The binder covered a surface of PurS, a subunit of phosphoribosylformylglycinamidine synthase, where strands mixing acidic and hydrophobic side chains lie beside a helix.

Target sequence: MGRGTVCVYLKEGMHDPEGEKIKEALCLLGFNNITKVRVGKLYQIELEEATSNAITAACEALLVNPVIERYEILEIEE

Starting antibody Fv: VH: EVKLHQSGAELVNPGASVKISCKAPGYFFIFYTIEWVKQRPGHGLEWIGEIKIKKGKTNYNEKFKDKATFTADTSSNTAYMQLSSLTSDDSAVYYCAKSYQYYWGQGTTVTVSS VL: DIELTQSPSSMYASLGERVTITCKASQDIDNDLNWFQQKPGKSPKTLIYHADILEDGVPSRFSGSGSGQDYSLIISSLEFEDMGIYYCLQDYSTPLTFGGGTKLELK

Computed backbone of the complex, before any changes:
Amino acid sequence: MGRGTVCVYLKEGMHDPEGEKIKEALCLLGFNNITKVRVGKLYQIELEEATSNAITAACEALLVNPVIERYEILEIEE
Amino acid sequence: EVKLHQSGAELVNPGASVKISCKAPGYFFIFYTIEWVKQRPGHGLEWIGEIKIKKGKTNYNEKFKDKATFTADTSSNTAYMQLSSLTSDDSAVYYCAKSYQYYWGQGTTVTVSS
Amino acid sequence: DIELTQSPSSMYASLGERVTITCKASQDIDNDLNWFQQKPGKSPKTLIYHADILEDGVPSRFSGSGSGQDYSLIISSLEFEDMGIYYCLQDYSTPLTFGGGTKLELK
């Protein structure tokens, strides 16, 4: 059993509505020094054979919207 | 974007040791595999080896197994390469890079005096 | 050890020319091939990973192709800033290995 770990981010300059809502909520809770919040996703994918090819294929096929997002493969464990 | 920051240039005597640092910003460092690479003028790029930070697992190119030692400090997000018993052949620029989609450090020049 | 043979070792090309640099592996590396550009005095910069995926921020005139043992880096229309040395790297298996480099000179 293997595992791939991938982080998916919004591209630099992309609007982040979820991050804006979280920033606003934190400011209401008293965190007045927060100027920006950016939200991303971390996927841990378990599969019988964890290869760079398999993880990259999943990212390109579904996990990453190439118009607004980029991804970073963090780890592949076989 | 991940940026790796390496320690500054070193001018050292033959037979000495040097320790090069490679600092990764952010909290994903524990997941990284850090590759170490040597570049001499006219010799292209040579892989020295790698360290998988989570378990501290090292894998050295056979050519460098008696030359280089990798360590890491997860509390400071810093990987290290120590080069021992320096000779003129060790004068080079040394890079660290994060594995997968390779983000490179700026390089560390080591000059072994003749 | 997996050997990468880069061709040509150096070349001259004119502005606007289509440039092809090849990298041949001694065995099938399943698209685990990366392309880097290095300018004098600078660290390598990733252009292409996984044989054909363009790194974010890299101009679209760069592309990668190939499979198995045979891979290519293509510059569709050469520009002044493309001068430098190009390297391929396989990360299919350790030891990781680089091609010998291709020095690209304008004029």
């Amino acid at each position: 059993m293997g595992r791939g770990t991938v982080c998916v981010y919004l591209k630099e300059g992309m609007h982040d509505p979820e991050g804006e809502k979280i920033k606003e909520a934190l400011c209401l809770l008293g965190f007045n020094n927060i100027t920006k919040v950016r939200v991303g996703k971390l996927y841990q994918i378990e599969l019988e054979e964890a290869t760079s090819n398999a993880i990259t294929a999943a990212c390109e096929a579904l996990l990453v919207n190439p118009v607004i997002e980029r991804y970073e493969i963090l780890e592949i464990e076989e | 974007e991940v940026k790796l920051h390496q320690s500054g240039a070193e001018l050292v005597n033959p037979g000495a040791s040097v320790k090069i640092s490679c600092k990764a910003p952010g909290y994903f460092f524990i997941f990284y595999t850090i590759e170490w690479v040597k570049q001499r003028p006219g010799h292209g790029l040579e892989w020295i080896g790698e360290i998988k930070i989570k378990k501290g697992k090292t894998n050295y190119n056979e050519k460098f197994k008696d030359k280089a030692t990798f360590t890491a400090d997860t509390s400071s997000n810093t990987a290290y390469m120590q080069l021992s018993s320096l000779t003129s052949d060790d004068s080079a620029v040394y890079y660290c890079a994060k594995s997968y989609q390779y983000y490179w450090g700026q390089g560390t020049t080591v000059t072994v005096s003749s | 050890d997996i050997e990468l043979t880069q061709s040509p070792s150096s070349m001259y090309a004119s502005l606007g020319e289509r440039v092809t640099i090849t990298c041949k592996a001694s065995q099938d590396i399943d698209n685990d091939l990366n392309w880097f550009q290095q300018k004098p005095g600078k660290s390598p910069k990733t252009l292409i990973y996984h044989a054909d995926i363009l790194e974010d921020g890299v101009p679209s005139r760069f592309s990668g192709s190939g499979s198995g043992q045979d891979y290519s880096l293509i510059i569709s229309s050469l520009e002044f800033e493309d001068m430098g040395i190009y390297y391929c790297l396989q990360d299919y298996s350790t030891p990781l290995t680089f091609g010998g480099g291709t020095k690209l000179e304008l004029k």

All structures and binding changes here came from computation, not measurement. Numbering is sequential along each chain and follows no antibody scheme. Binder residues are marked heavy or light.

At the start, the heavy loops lay along target Y71 to E77, with heavy K54 and K98 forming salt bridges to glutamates there. The light chain met the helix at target N53, T56 and E60.

The first variant was heavy F31L/K54R. Heavy F31 had rested on target L74 and E75, while heavy K54 paired with target E75 and E77, close to the like charge of target R3. The change was predicted to be harmless but no improvement, so the starting design remained the current lead. Leucine kept the packing and arginine the salt bridges, suggesting that each could do its predecessor's job.

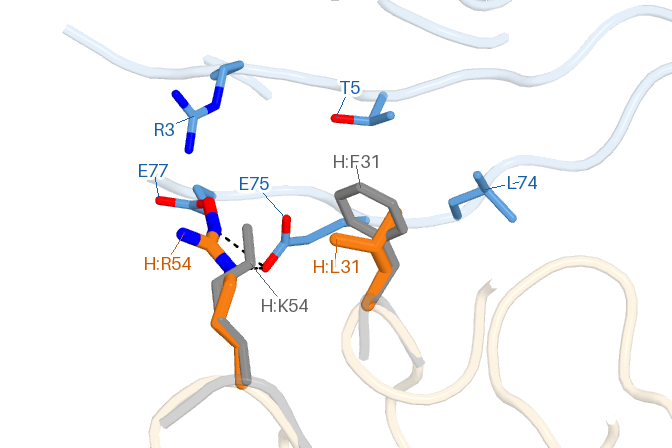
Heavy F31L/K54R near target R3, L74, E75 and E77, with old side chains gray, new ones orange and target residues blue. The close-ups each come from a single predicted structure, whose polar contacts are dashed; the text goes by what most predictions agree on, which may be fewer bonds.

Heavy F28E/Y100H replaced the phenylalanine lying against target C7 and L74 and the tyrosine covering target I73, E75 and I76. It was computed to be unfavorable. No reliable pose emerged, though placing a carboxylate on a hydrophobic patch may have been costly.

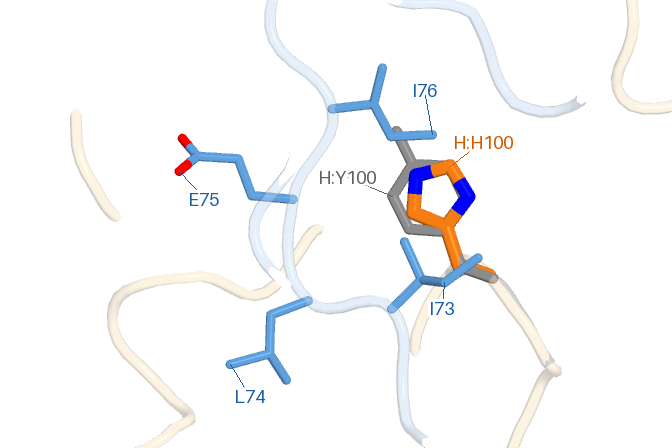
Heavy Y100H beside target I73, L74, E75 and I76.

Heavy F28L/Y100V exchanged the same rings, on the target C7 and I73 patches respectively, for aliphatic side chains. This was predicted to be harmful. The geometry was uncertain, but hydrophobic character alone apparently could not replace both aromatics.

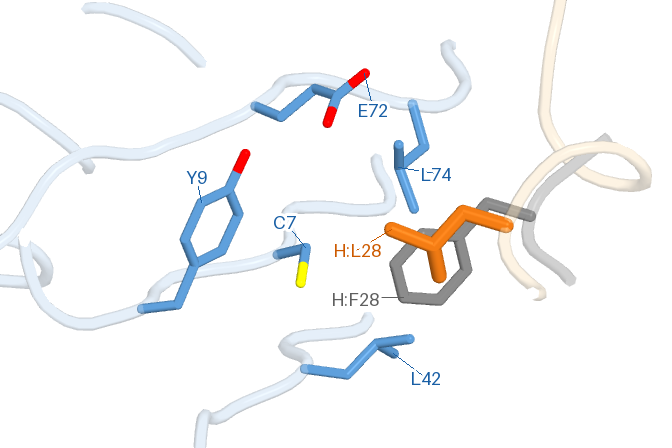
Heavy F28L among target C7, Y9, L42 and L74.

Heavy F31P/Y32L came with light D56N. The old residues had, in order, packed against target L74 and E75, hydrogen-bonded to target E72 and formed a salt bridge with target K11. The combination was predicted to be damaging, and its contacts could not be assigned. Lost polar interactions or a loop constrained by proline could each have contributed.

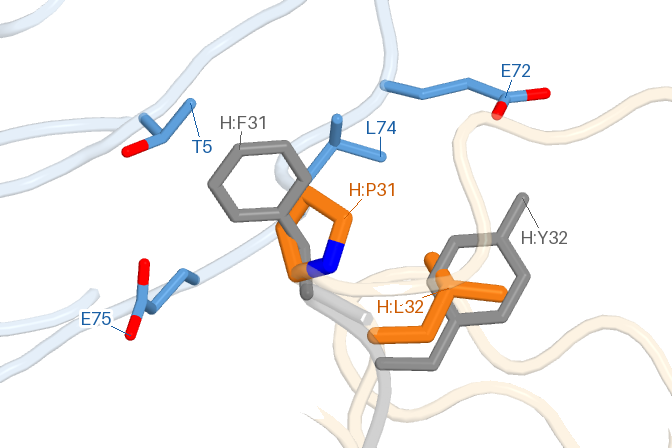
Heavy F31P/Y32L near target E72, L74 and E75.

In heavy Y100V/Y103N, the tyrosine on target I73, E75 and I76 and the one on target E72 both became smaller residues. The variant was computed to be unfavorable. Reduced coverage of the strand was a plausible cause, although no dependable structure showed it.

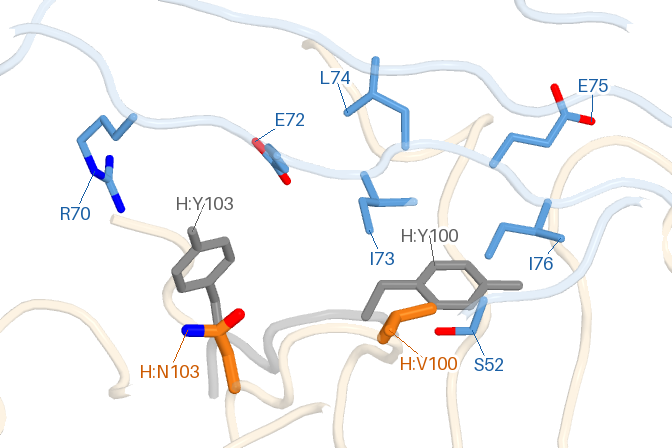
Heavy Y100V/Y103N along target R70 and E72 to I76.

Heavy Y100K with light D30S put a positive charge where tyrosine had covered target I73, E75 and I76, and shortened a hydrogen-bond partner of target N53. Together they were predicted to be harmful. The lysine could not be placed with confidence, so whether it reached a glutamate stayed unknown.

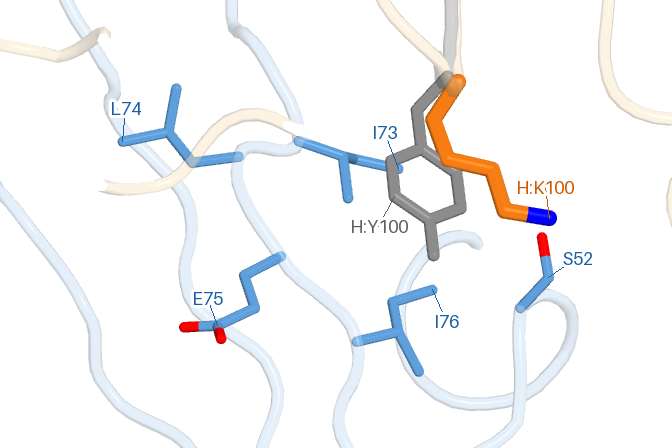
Heavy Y100K with target S52 and I73 to I76.

Heavy F28Y/F31Y/K54F added hydroxyls to the rings around target L74 and removed the lysine paired with target E75 and E77. The set was computed to be unfavorable and gave no trustworthy pose. Losing the salt bridges or burying hydroxyls might have been responsible.

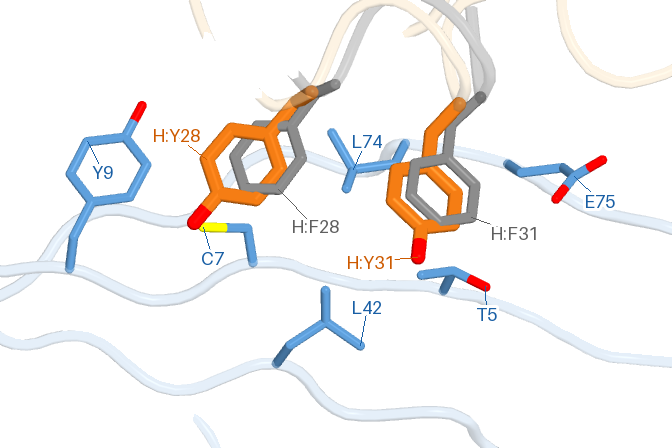
Heavy F28Y/F31Y near target C7, Y9, L74 and E75.

Heavy F28W/F31L enlarged the ring on target C7 and L74 and trimmed its neighbor on target L74 and E75. Predicted to be helpful, it became the current lead. Both positions kept their contacts, and tryptophan also reached target L42 and hydrogen-bonded to target Y9. That wider reach probably mattered, since heavy F31L had appeared in a neutral variant, but neither substitution was tested alone.

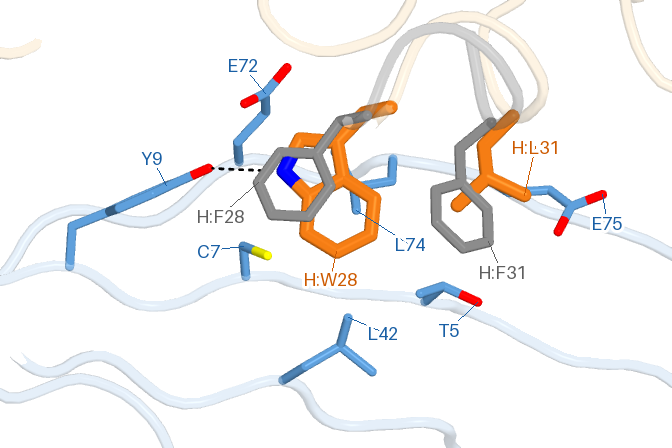
Heavy F28W/F31L against target C7, Y9, L42 and L74.

Heavy Y32W/Y100R changed the tyrosine bonded to target E72 and the one lying on target I73, E75 and I76. It was predicted to be severely damaging. With no credible pose, contacts could not explain the loss or assign it to either substitution.

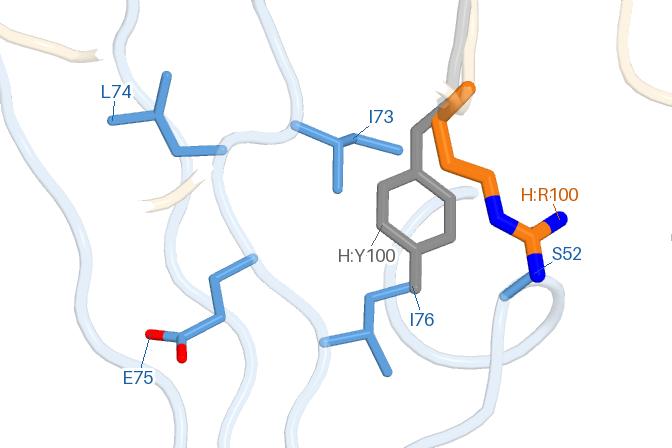
Heavy Y100R near target S52 and I73 to I76.

Heavy W28F/L31I removed the tryptophan that met target C7, Y9, L42 and L74, and changed the branching of the leucine on target L74 and E75. This was computed to be unfavorable. The new contacts were unresolved, but phenylalanine is smaller and cannot donate the indole's hydrogen bond, which may have counted.

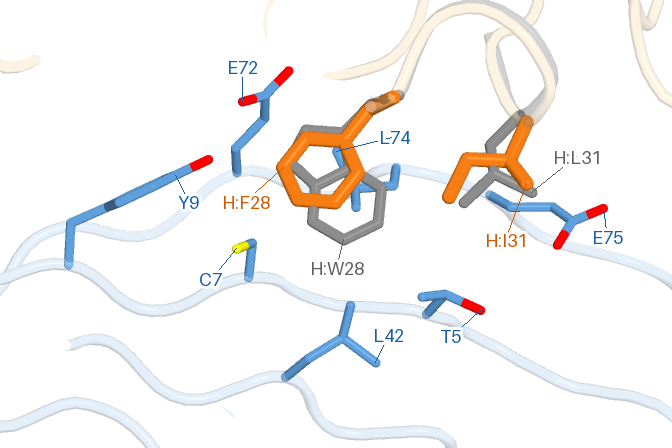
Heavy W28F/L31I among target C7, Y9, L42 and L74.

Heavy L31N and light I53H put polar groups in place of aliphatic ones, the former on target L74 and E75 and the latter on target E60. The pair was predicted to be very harmful. Loss of nonpolar packing was a reasonable inference, though the pose remained unsettled.

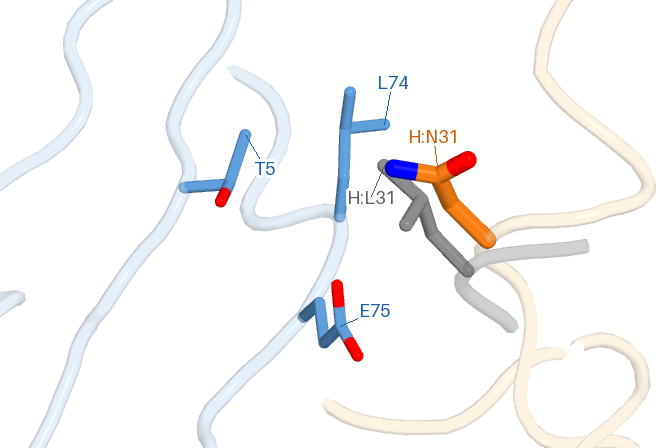
Heavy L31N beside target T5, L74 and E75.

Heavy K54Y/Y100R was combined with light N31Y. The lysine had paired with target E75 and E77, the tyrosine had covered target I73, E75 and I76, and the asparagine had lacked a steady partner. The variant was predicted to be highly advantageous and became the current lead.

The binder shifted on the target. Heavy Y54 lay on target L74 and hydrogen-bonded to target E75, heavy R100 bonded to target T56 and Y71, and light Y31 rested on target N53. Heavy Y27 gained target K36 and R38, while heavy W28 lost target C7, L42 and its bond to target Y9. Because heavy Y100R had also been part of a large predicted loss, its value likely depended on the accompanying substitutions and the pose.

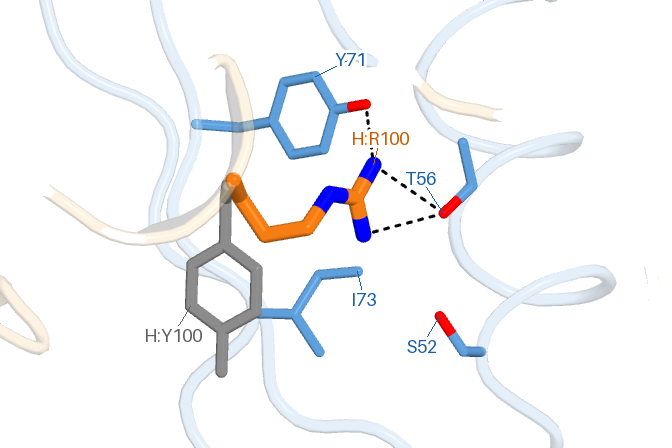
Heavy Y100R near target S52, T56, Y71 and I73, with the old binder laid onto the new pose.

Heavy Y103Q with light D56Y replaced a tyrosine that now packed against and hydrogen-bonded to target R70, and the aspartate paired with target K11. The result was computed to be unfavorable. Glutamine still touched target R70 and the new tyrosine met target V67. Extra packing elsewhere, on target Y71 and E60, apparently did not repay the lost hydrogen bond and salt bridge.

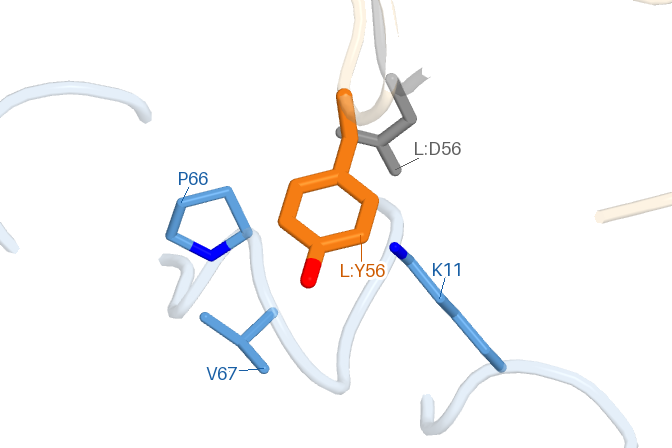
Light D56Y beside target K11, P66 and V67.

Heavy L31R/Q101K introduced positive charges at a leucine now seated among target C7, Y9, E72 and L74 and at a glutamine that only grazed target R70 and Y71. It was predicted to be strongly damaging. No clear pose resulted, but the largely nonpolar seat may have accommodated arginine poorly.

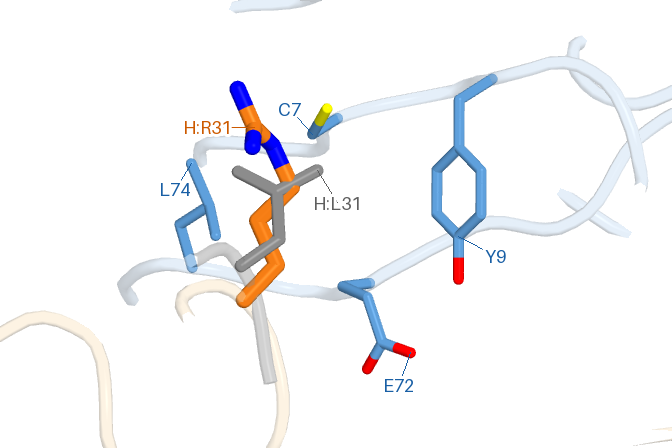
Heavy L31R among target C7, Y9, E72 and L74.

Heavy L31F returned a ring to that seat, while light D32R reversed the charge of a residue hydrogen-bonded to target S52. The combination was computed to be very unfavorable. Phenylalanine kept target C7, E72 and L74 but lost target Y9, and arginine both bonded to and packed against target S52. These modest changes did not explain so large a drop.

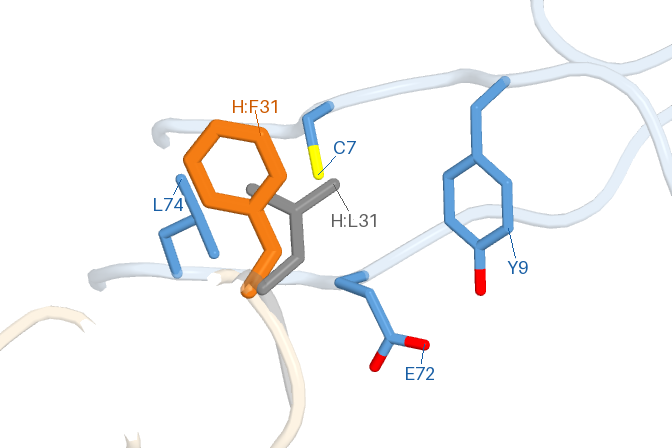
Heavy L31F with target C7, Y9, E72 and L74.

Heavy Y32W/Y103F altered the tyrosine resting on target E72 and the one packed against and bonded to target R70. It was predicted to be advantageous and was carried forward as the current lead. Tryptophan stayed on target E72 and added a hydrogen bond to target Y9. Phenylalanine kept the packing on target R70 without the bond, and heavy Y27 ceased to pack on target K36. The new bond may have outweighed these losses, and the shifted pose could explain why heavy Y32W fared better here than in its earlier pairing.

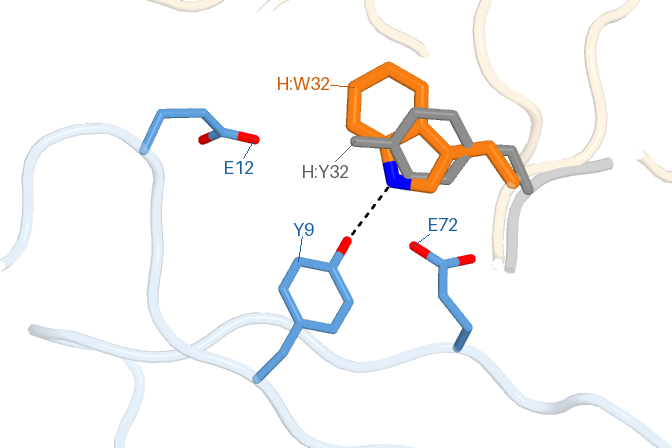
Heavy Y32W near target Y9, E12 and E72.

Heavy W28M/F103D removed the indole spread over target Y9, R38, V39 and G40 and the ring on target R70. This was predicted to be highly harmful. Methionine retained only target Y9, aspartate formed a salt bridge with target R70, and heavy Y27 picked up target L10 and E12. Broad aromatic packing seemed to be worth more than these additions.

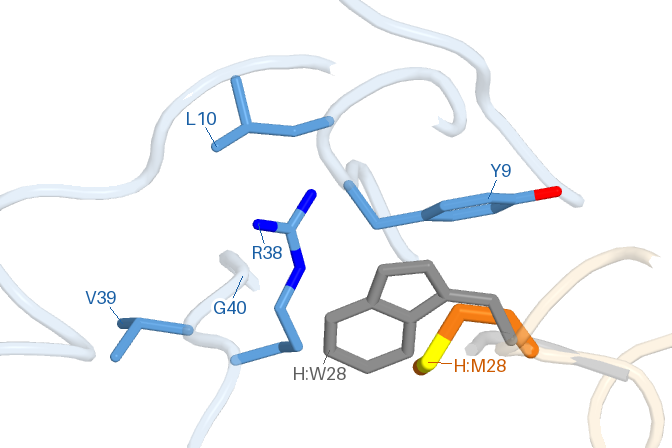
Heavy W28M against target Y9, R38, V39 and G40.

Heavy Y27N/L31I came with light D30E. The tyrosine had packed against and bonded to target R38, the leucine had sat among target C7, Y9, E72 and L74, and the aspartate had just brushed target T51 and N53. The variant was computed to be unfavorable. Asparagine kept the packing but not the bond, isoleucine lost target L74, and heavy W32 came off target E72. Since the glutamate remained marginal, the heavy substitutions were the likelier cause.

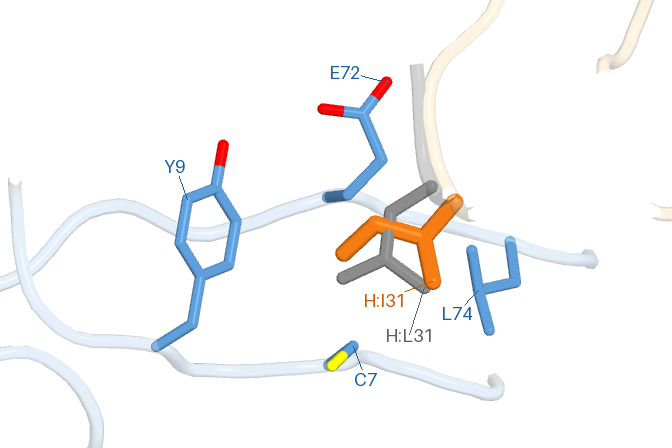
Heavy L31I among target C7, Y9, E72 and L74.

The best design overall carried heavy F28W/F31L/Y32W/K54Y/Y100R/Y103F and light N31Y. It was predicted to bind far better than the start, with moderate confidence in the modelled interface.

Final sequence: VH: EVKLHQSGAELVNPGASVKISCKAPGYWFILWTIEWVKQRPGHGLEWIGEIKIYKGKTNYNEKFKDKATFTADTSSNTAYMQLSSLTSDDSAVYYCAKSRQYFWGQGTTVTVSS VL: DIELTQSPSSMYASLGERVTITCKASQDIDYDLNWFQQKPGKSPKTLIYHADILEDGVPSRFSGSGSGQDYSLIISSLEFEDMGIYYCLQDYSTPLTFGGGTKLELK

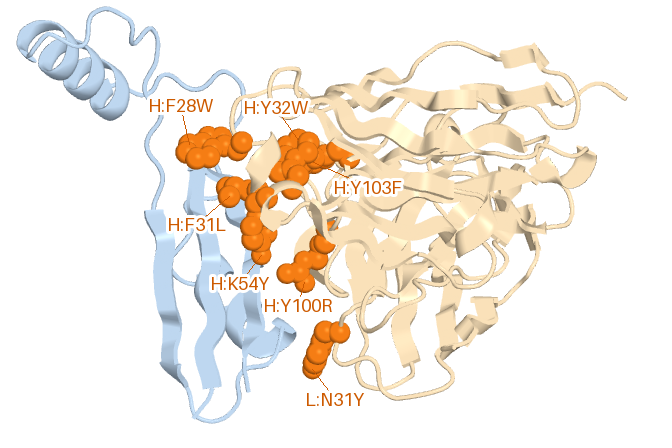
The whole final complex, with the target pale blue, the binder pale orange and side chains that differ from the start as orange spheres.

On the target's strands, the predictions favored aromatic side chains around a leucine: heavy Y27 on target R38, heavy W28 across target Y9 and R38 to G40, heavy W32 bonded to target Y9, and heavy L31 against target C7 and L74. Heavy Y54 offered a ring to target L74 and a hydrogen bond to target E75, while heavy F103 covered target R70 without needing a hydroxyl. On the helix, the favored design combined hydrogen bonds from heavy R100 and light Y49 and H50 with packing from light Y31 and I53. Salt bridges joined heavy K55 to target E75, heavy K98 to target E72, and light D56 to target K11.

The predictions disfavored variants that removed the ring at heavy 27, 28, 32 or 103, put a polar, charged or beta-branched residue or proline at heavy 31, or gave up the charge of light D56. All substitutions came in groups, so these preferences applied to combinations in a particular pose. Overall, the predictions favored broad packing by side chains that could also hydrogen-bond, with complementary charges alongside.